Side-chain requirements of a minibinder directed at a bacterial carrier domain

The target is a carrier domain-containing protein from Gammaproteobacteria, and its sequence here may represent a single domain. The binder is a 94-residue minibinder.

Target sequence: MNEGQVIELVKEVLVSDLDEITLETELNEDNWDSLAVVTFIALVNEKYDVVFPADKAIMAETVKDLLI

Starting binder sequence: SHKIRKLLAKFVVKANGDFELIAESDDDDEDVKGVIKFVIKMWKDFARYMELKGLTIYEQPFLWNGREFLVVGERDDNGNVTLTLYKIVDEDDN

In silico complex, binder last:
């Protein structure tokens, strides 16, 4: 997955009022909960046939940390 | 290249919110222990994801420390969700 693809999936997972999602966007307990993590891993597999590392998804602190 | 599902753990998430461990592997591998803790922490959200999508069965593959695992969720008529965790290994593991 490239940067644009990751950003688009994060946008789909986050129901957010942020003006823009970028690689520097913070992922925290308020926006990146367990349901968000499950949803992201599911979308990555559905759209790109990628098996995502759940340990990296849980520990991500910015959108950039989801680039693998 | 054939892949085999090796049972690591089975859990039940009851409709009333109770959680029950049915089976757990005695594997001392730290990655297996970590994955089991992950699934236990996430169990309500696997069940909630299935409910939001209208699914009675759901399979989600994922990696943990570069190793492949699979969680399978199955909802019964009473609203109980059974979660089964597998390790995915190559068939050539003799």
């Amino acid at each position: 997955m490239n940067e644009g693809q990751v950003i688009e999936l994060v946008k789909e997972v986050l129901v957010s009022d942020l003006d823009e999602i970028t690689l520097e966007t913070e992922l925290n307990e308020d926006n990146w909960d367990s349901l968000a993590v499950v949803t992201f891993i599911a979308l990555v597999n559905e759209k790109y046939d990628v098996v995502f590392p759940a340990d990296k998804a849980i520990m991500a602190e910015t959108v950039k940390d989801l680039l693998i | 290249s054939h892949k085999i599902r090796k049972l690591l753990a089975k859990f039940v998430v009851k409709a009333n919110g109770d959680f029950e461990l049915i089976a757990e592997s005695d594997d001392d591998d730290e990655d297996v222990k970590g994955v089991i803790k992950f699934v236990i922490k996430m169990w309500k959200d696997f069940a909630r994801y299935m409910e939001l999508k209208g699914l009675t069965i759901y399979e989600q593959p994922f990696l943990w420390n570069g190793r492949e695992f699979l969680v399978v969720g199955e909802r019964d008529d009473n609203g109980n969700v059974t979660l089964t965790l597998y390790k995915i290994v190559d068939e050539d593991d003799n």

The site combines a helical face of the target, including S34, L35, V38 and A42, with the loop residues V51 to P53 and the helical residues A54, D55 and I58 beyond them. The binder's first helix lies across this surface, while its third strand makes backbone hydrogen bonds from L63 to target F52 and A54.

All structures and effects on binding described here come from calculation, not experiment. Each candidate is built from, and compared with, the parent sequence, meaning the best design up to that point.

(1) Y49F+F62L gives a large predicted loss. Binder Y49 covers target V38, T39 and A42, whereas phenylalanine retains only A42. Leucine at binder position 62 gives up target A54 and merely grazes V51, and neighboring binder L63 loses its backbone hydrogen bond to target F52. The strand may be less well seated, although neither swap can be blamed alone.

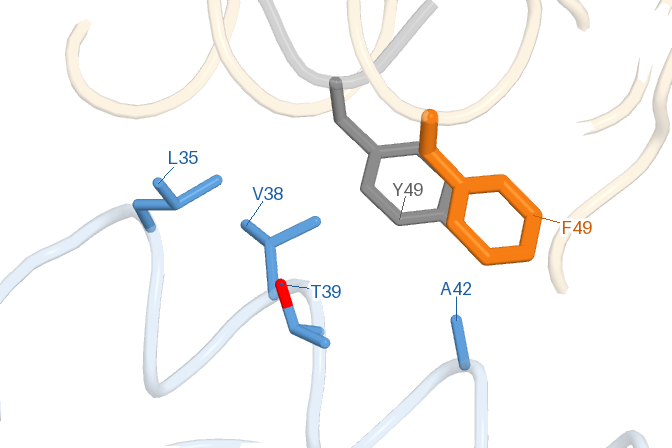
Y49F with target L35, V38, T39 and A42, showing the old side chain in gray, the new one in orange and target residues in blue. Here and below, any dashes link polar atoms that lie close in one sampled model; the description keeps to bonds found in a majority of the models.

(2) L63F+W64N is strongly disfavored by the calculation. In the parent sequence, L63 lies along target V51, F52 and P53, and W64 covers target A54, D55 and I58. The new residues cannot be placed reliably, so their contacts offer no explanation. Exchanging a broad indole ring for a small amide plausibly removes useful nonpolar surface.

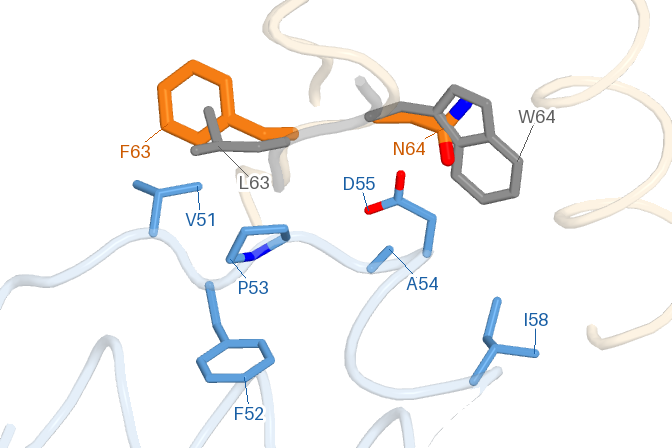
L63F+W64N beside target V51, F52, P53, A54, D55 and I58.

(3) Y49I+L63Q leaves predicted affinity essentially unchanged, and the parent sequence stays. Isoleucine reaches only target V38. Glutamine no longer rests against target F52 but preserves the backbone hydrogen bonds, while binder E68 settles against target V51. Because main-chain bonding does not require leucine, position 63 may have room for a polar side chain.

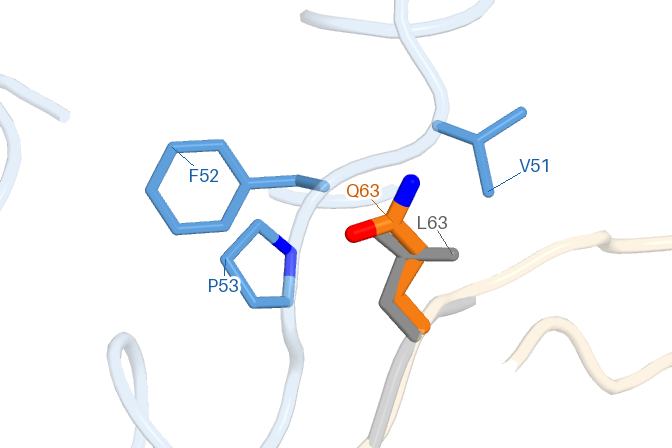
L63Q with target V51, F52 and P53.

(4) With F62W+E68Y, predicted affinity decreases sharply. Tryptophan adds target V38 and I41 to the existing A54 contact, and tyrosine leans on target V51, which glutamate only brushes. However, binder F38, Q60 and L63 lose their contacts with target A54, A42 and V51, respectively. The larger rings seem to gain their contacts by displacing established ones.

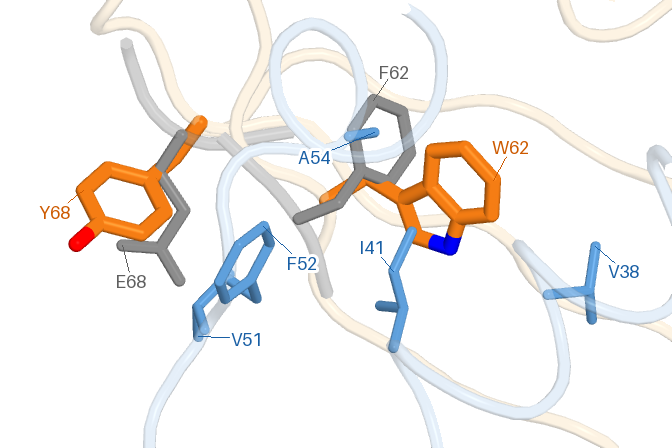
F62W+E68Y among target V38, I41, V51, F52 and A54.

(5) Y49F+L63H produces a predicted loss. Here phenylalanine keeps the tyrosine's contacts with target V38, T39 and A42. Histidine maintains the backbone pairing and adds a hydrogen bond to the main chain of target V51, but gives up packing against F52. The added bond evidently does not compensate, and the cost could come from either swap.

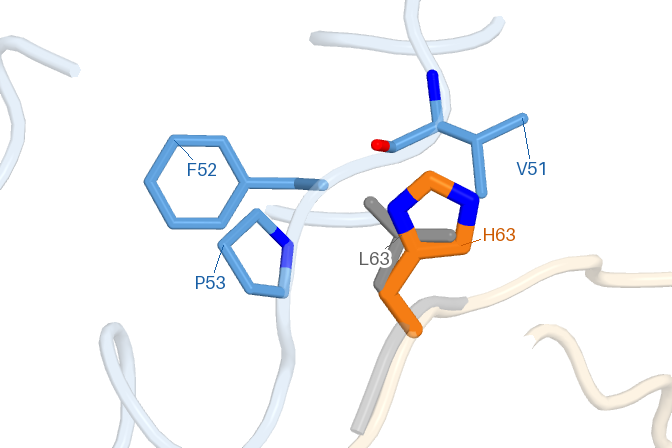
L63H next to target V51, F52 and P53.

(6) L63E+N65D is neutral in the calculation and is not adopted. Glutamate keeps the backbone hydrogen bonds but lies only against target P53, while binder E68 takes up target V51. Aspartate preserves the backbone bond to target D55, although it brings like charges together. Reduced packing and possible repulsion carry no evident net cost in this background.

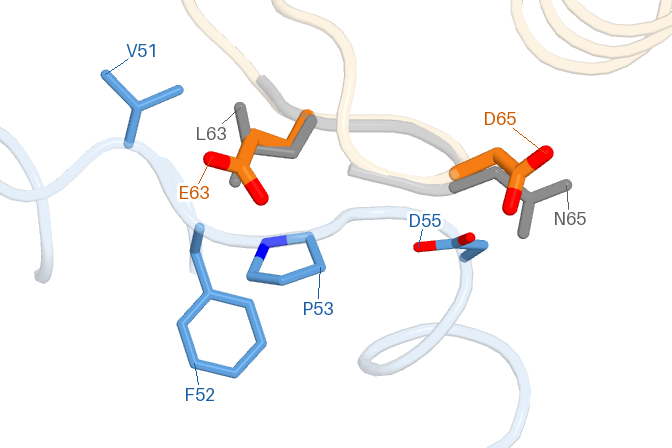
L63E+N65D with target V51, F52, P53 and D55.

(7) D45G+Y58K gives a predicted gain and becomes the parent sequence. Binder Y58 scarcely reaches target A42, whereas lysine forms a salt bridge with target E46, which also gains a hydrogen bond from binder Y49. Glycine gives up the aspartate's packing against target S34 and L35 but bonds to S34 through its backbone. The polar pairing around target E46 is an attractive explanation, though removing an acidic side chain near an acidic target could also help.

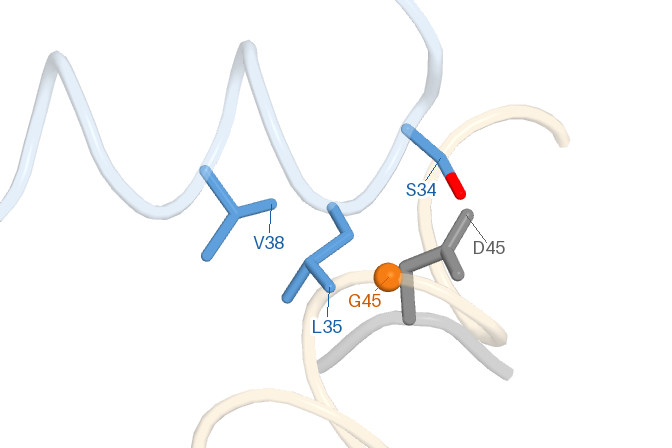
D45G beside target S34, L35 and V38.

(8) I40L+Q60L is favored by the calculation, and both swaps are carried forward. Binder position 40 has no persistent target contact before or after. At position 60, leucine meets the same target residues as glutamine, I41 and A42. Both are nonpolar, so a hydrocarbon side chain probably suits them better than an amide, which must shed water on burial. An indirect contribution from I40L remains possible.

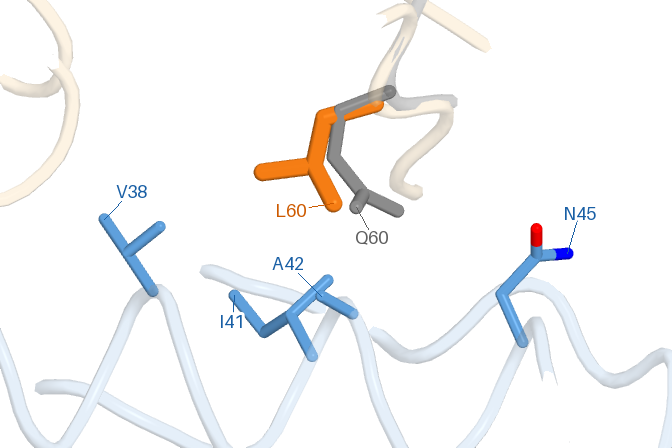
Q60L with target V38, I41, A42 and N45.

(9) A15P+D77K makes no appreciable difference to predicted affinity. Both positions lie in binder loops, and neither the old nor the new residues engage the target consistently. A more restricted backbone and a reversed charge appear to be tolerated there, but the swaps are not retained.

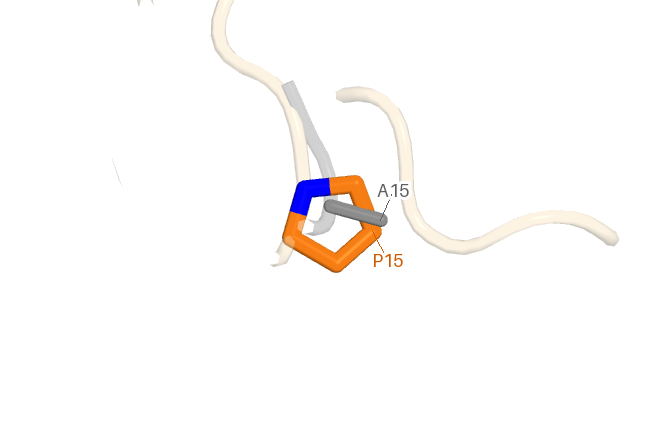
A15P, with no target residue near enough to be drawn.

(10) For F46I+E59K, predicted affinity holds level, so the parent sequence stands. Isoleucine preserves the phenylalanine's contact with target V38, which binder M42 now also touches. Binder position 59 stays out of the interface with either charge. An aromatic ring thus seems unnecessary at position 46 when another nonpolar group covers the same valine.

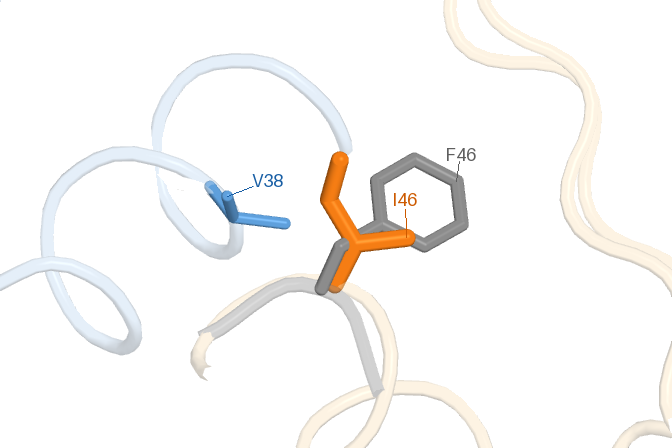
F46I facing target V38.

(11) D27S+M42S is disfavored by the calculation. Binder M42 rests against target S34 and V37, whereas the shorter serine only skims S34 and V38. Binder loop position 27 makes no lasting target contact in either form. The missing methionine packing may contribute, but this pair does not establish it as the cause.

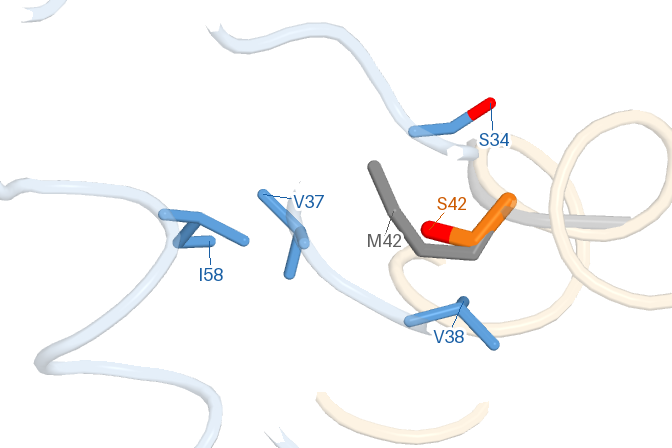
M42S with target S34, V37, V38 and I58.

(12) F38G+Y49N decreases predicted affinity. Glycine removes the ring that covers target A54 and I58, and binder M42 shifts toward them, leaving target S34 and V37. Asparagine touches target V38 and hydrogen-bonds to T39, but loses A42 and the bond to E46. Stripping both aromatic side chains from the helix probably leaves the site poorly filled, and glycine may also loosen the helix itself.

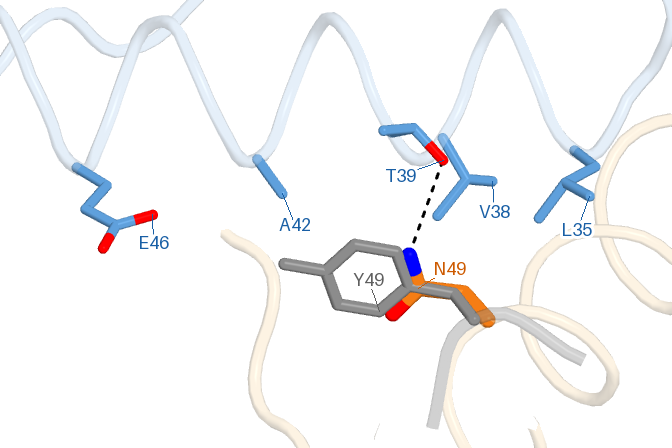
Y49N near target L35, V38, T39, A42 and E46.

(13) M42S+V71T yields neither a predicted gain nor a loss and is set aside. Serine again trades the methionine's packing for marginal contact with target S34 and V38, while binder position 71, on the fourth strand, remains clear of the target. Methionine is therefore dispensable in at least one setting. The difference from candidate 11 may lie in the accompanying swaps, but the contacts do not explain it.

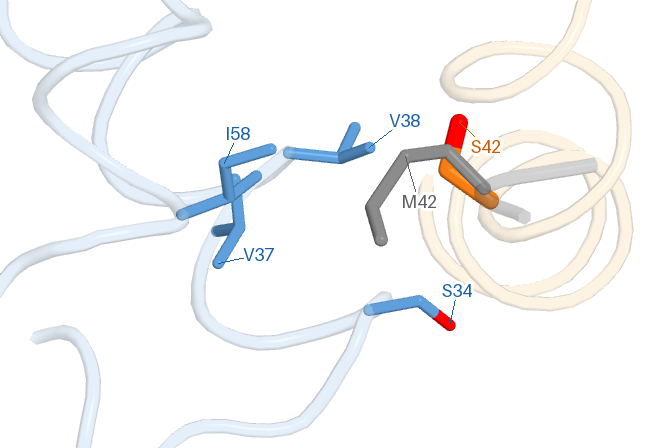
M42S beside target S34, V37, V38 and I58.

(14) M42L+E68W results in a predicted loss. Leucine keeps target S34 and V37 and adds V38, and tryptophan makes fuller contact with target V51 than glutamate does. Binder W64, however, separates from target I58. As in candidate 4, an aromatic residue at position 68 accompanies lost contacts elsewhere, suggesting that bulk here disturbs the fit, although neither candidate isolates it.

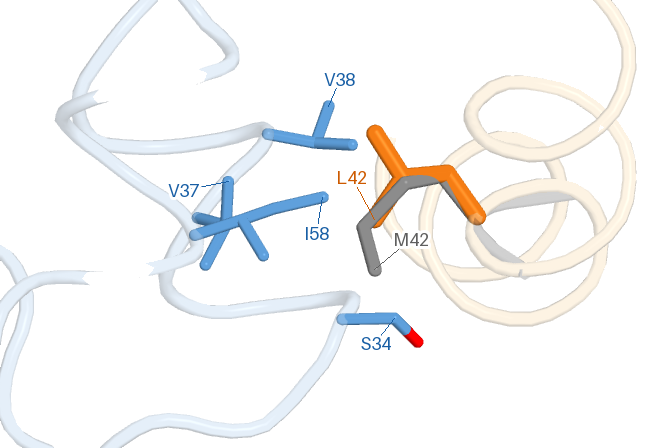
M42L among target S34, V37, V38 and I58.

(15) L63E+N65D, now applied to the updated parent sequence, is disfavored by the calculation. The backbone bonds to target F52, A54 and D55 persist, but glutamate again forfeits packing against target V51 and F52, and binder E68 moves onto V51. These changes resemble those of the neutral candidate 6 and do not explain the different outcome. Tolerance of this acidic pair may depend on the rest of the binder.

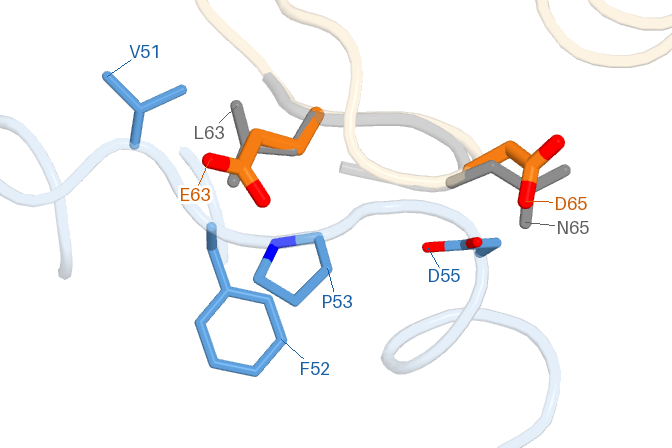
L63E+N65D alongside target V51, F52, P53 and D55.

(16) With Y49W+E68N, predicted affinity decreases. Tryptophan covers target V38, T39 and A42 as tyrosine does, but lacks its hydrogen bond to E46. Asparagine at binder position 68, like glutamate, only grazes target V51. The missing bond is the most visible change and a plausible cause, although E68N cannot be excluded.

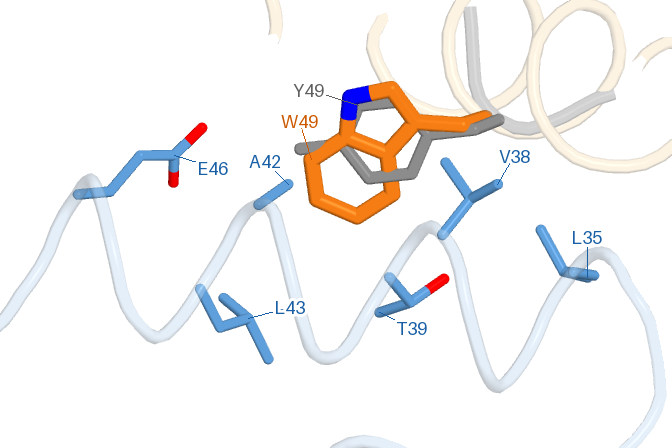
Y49W with target L35, V38, T39, A42, L43 and E46.

(17) L60M+L63M is computed to bind about as well as the parent sequence, which is kept. Methionine at position 60 retains target I41 but not A42, and at position 63 it reproduces the leucine's packing and backbone bonds. Both strand positions appear to accept a flexible nonpolar side chain of similar size.

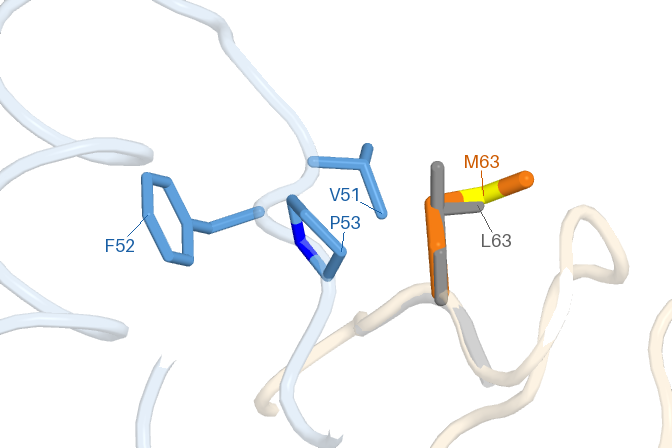
L63M beside target V51, F52 and P53.

The best design overall is candidate 8, which carries I40L+D45G+Y58K+Q60L. It shows a large predicted gain over the starting binder, and its interface is modelled with confidence.

Final binder sequence: SHKIRKLLAKFVVKANGDFELIAESDDDDEDVKGVIKFVLKMWKGFARYMELKGLTIKELPFLWNGREFLVVGERDDNGNVTLTLYKIVDEDDN

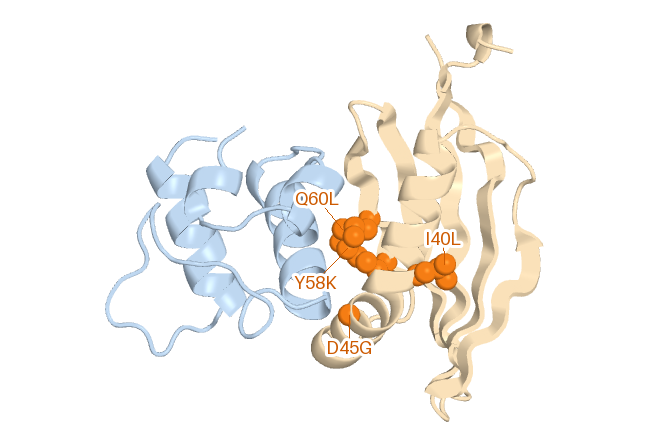
The whole final complex, with the target in pale blue, the binder in pale orange and the side chains that differ from the start as orange spheres.

Against this target, the predictions favor a largely nonpolar interface supported by backbone pairing and a polar edge. On the binder helix, F38 covers target A54 and I58, M42 meets target S34 and V37, F46 meets target V38, and R48 and L52 lie against target L35. Isoleucine appears acceptable at binder position 46, while the evidence at position 42 is mixed. The preferred arrangement at target E46 is a lysine at binder position 58 and a tyrosine at 49, seen together with glycine at 45.

On the binder strand, the calculation favors a medium-sized nonpolar residue at position 60 against target I41 and A42, a preference seen alongside I40L. It also supports keeping binder F62 and W64 around target A54, and the backbone bonds from binder positions 63 and 65 to target F52, A54 and D55. Leucine or methionine suits position 63, whereas candidates with polar replacements are neutral at best. Since every swap is tested in a pair, the features to avoid remain inferences: aromatic bulk at binder position 68, an acidic pair at 63 and 65, and changes that strip the rings from 38, 62 or 64 or break the hydrogen bond to target E46.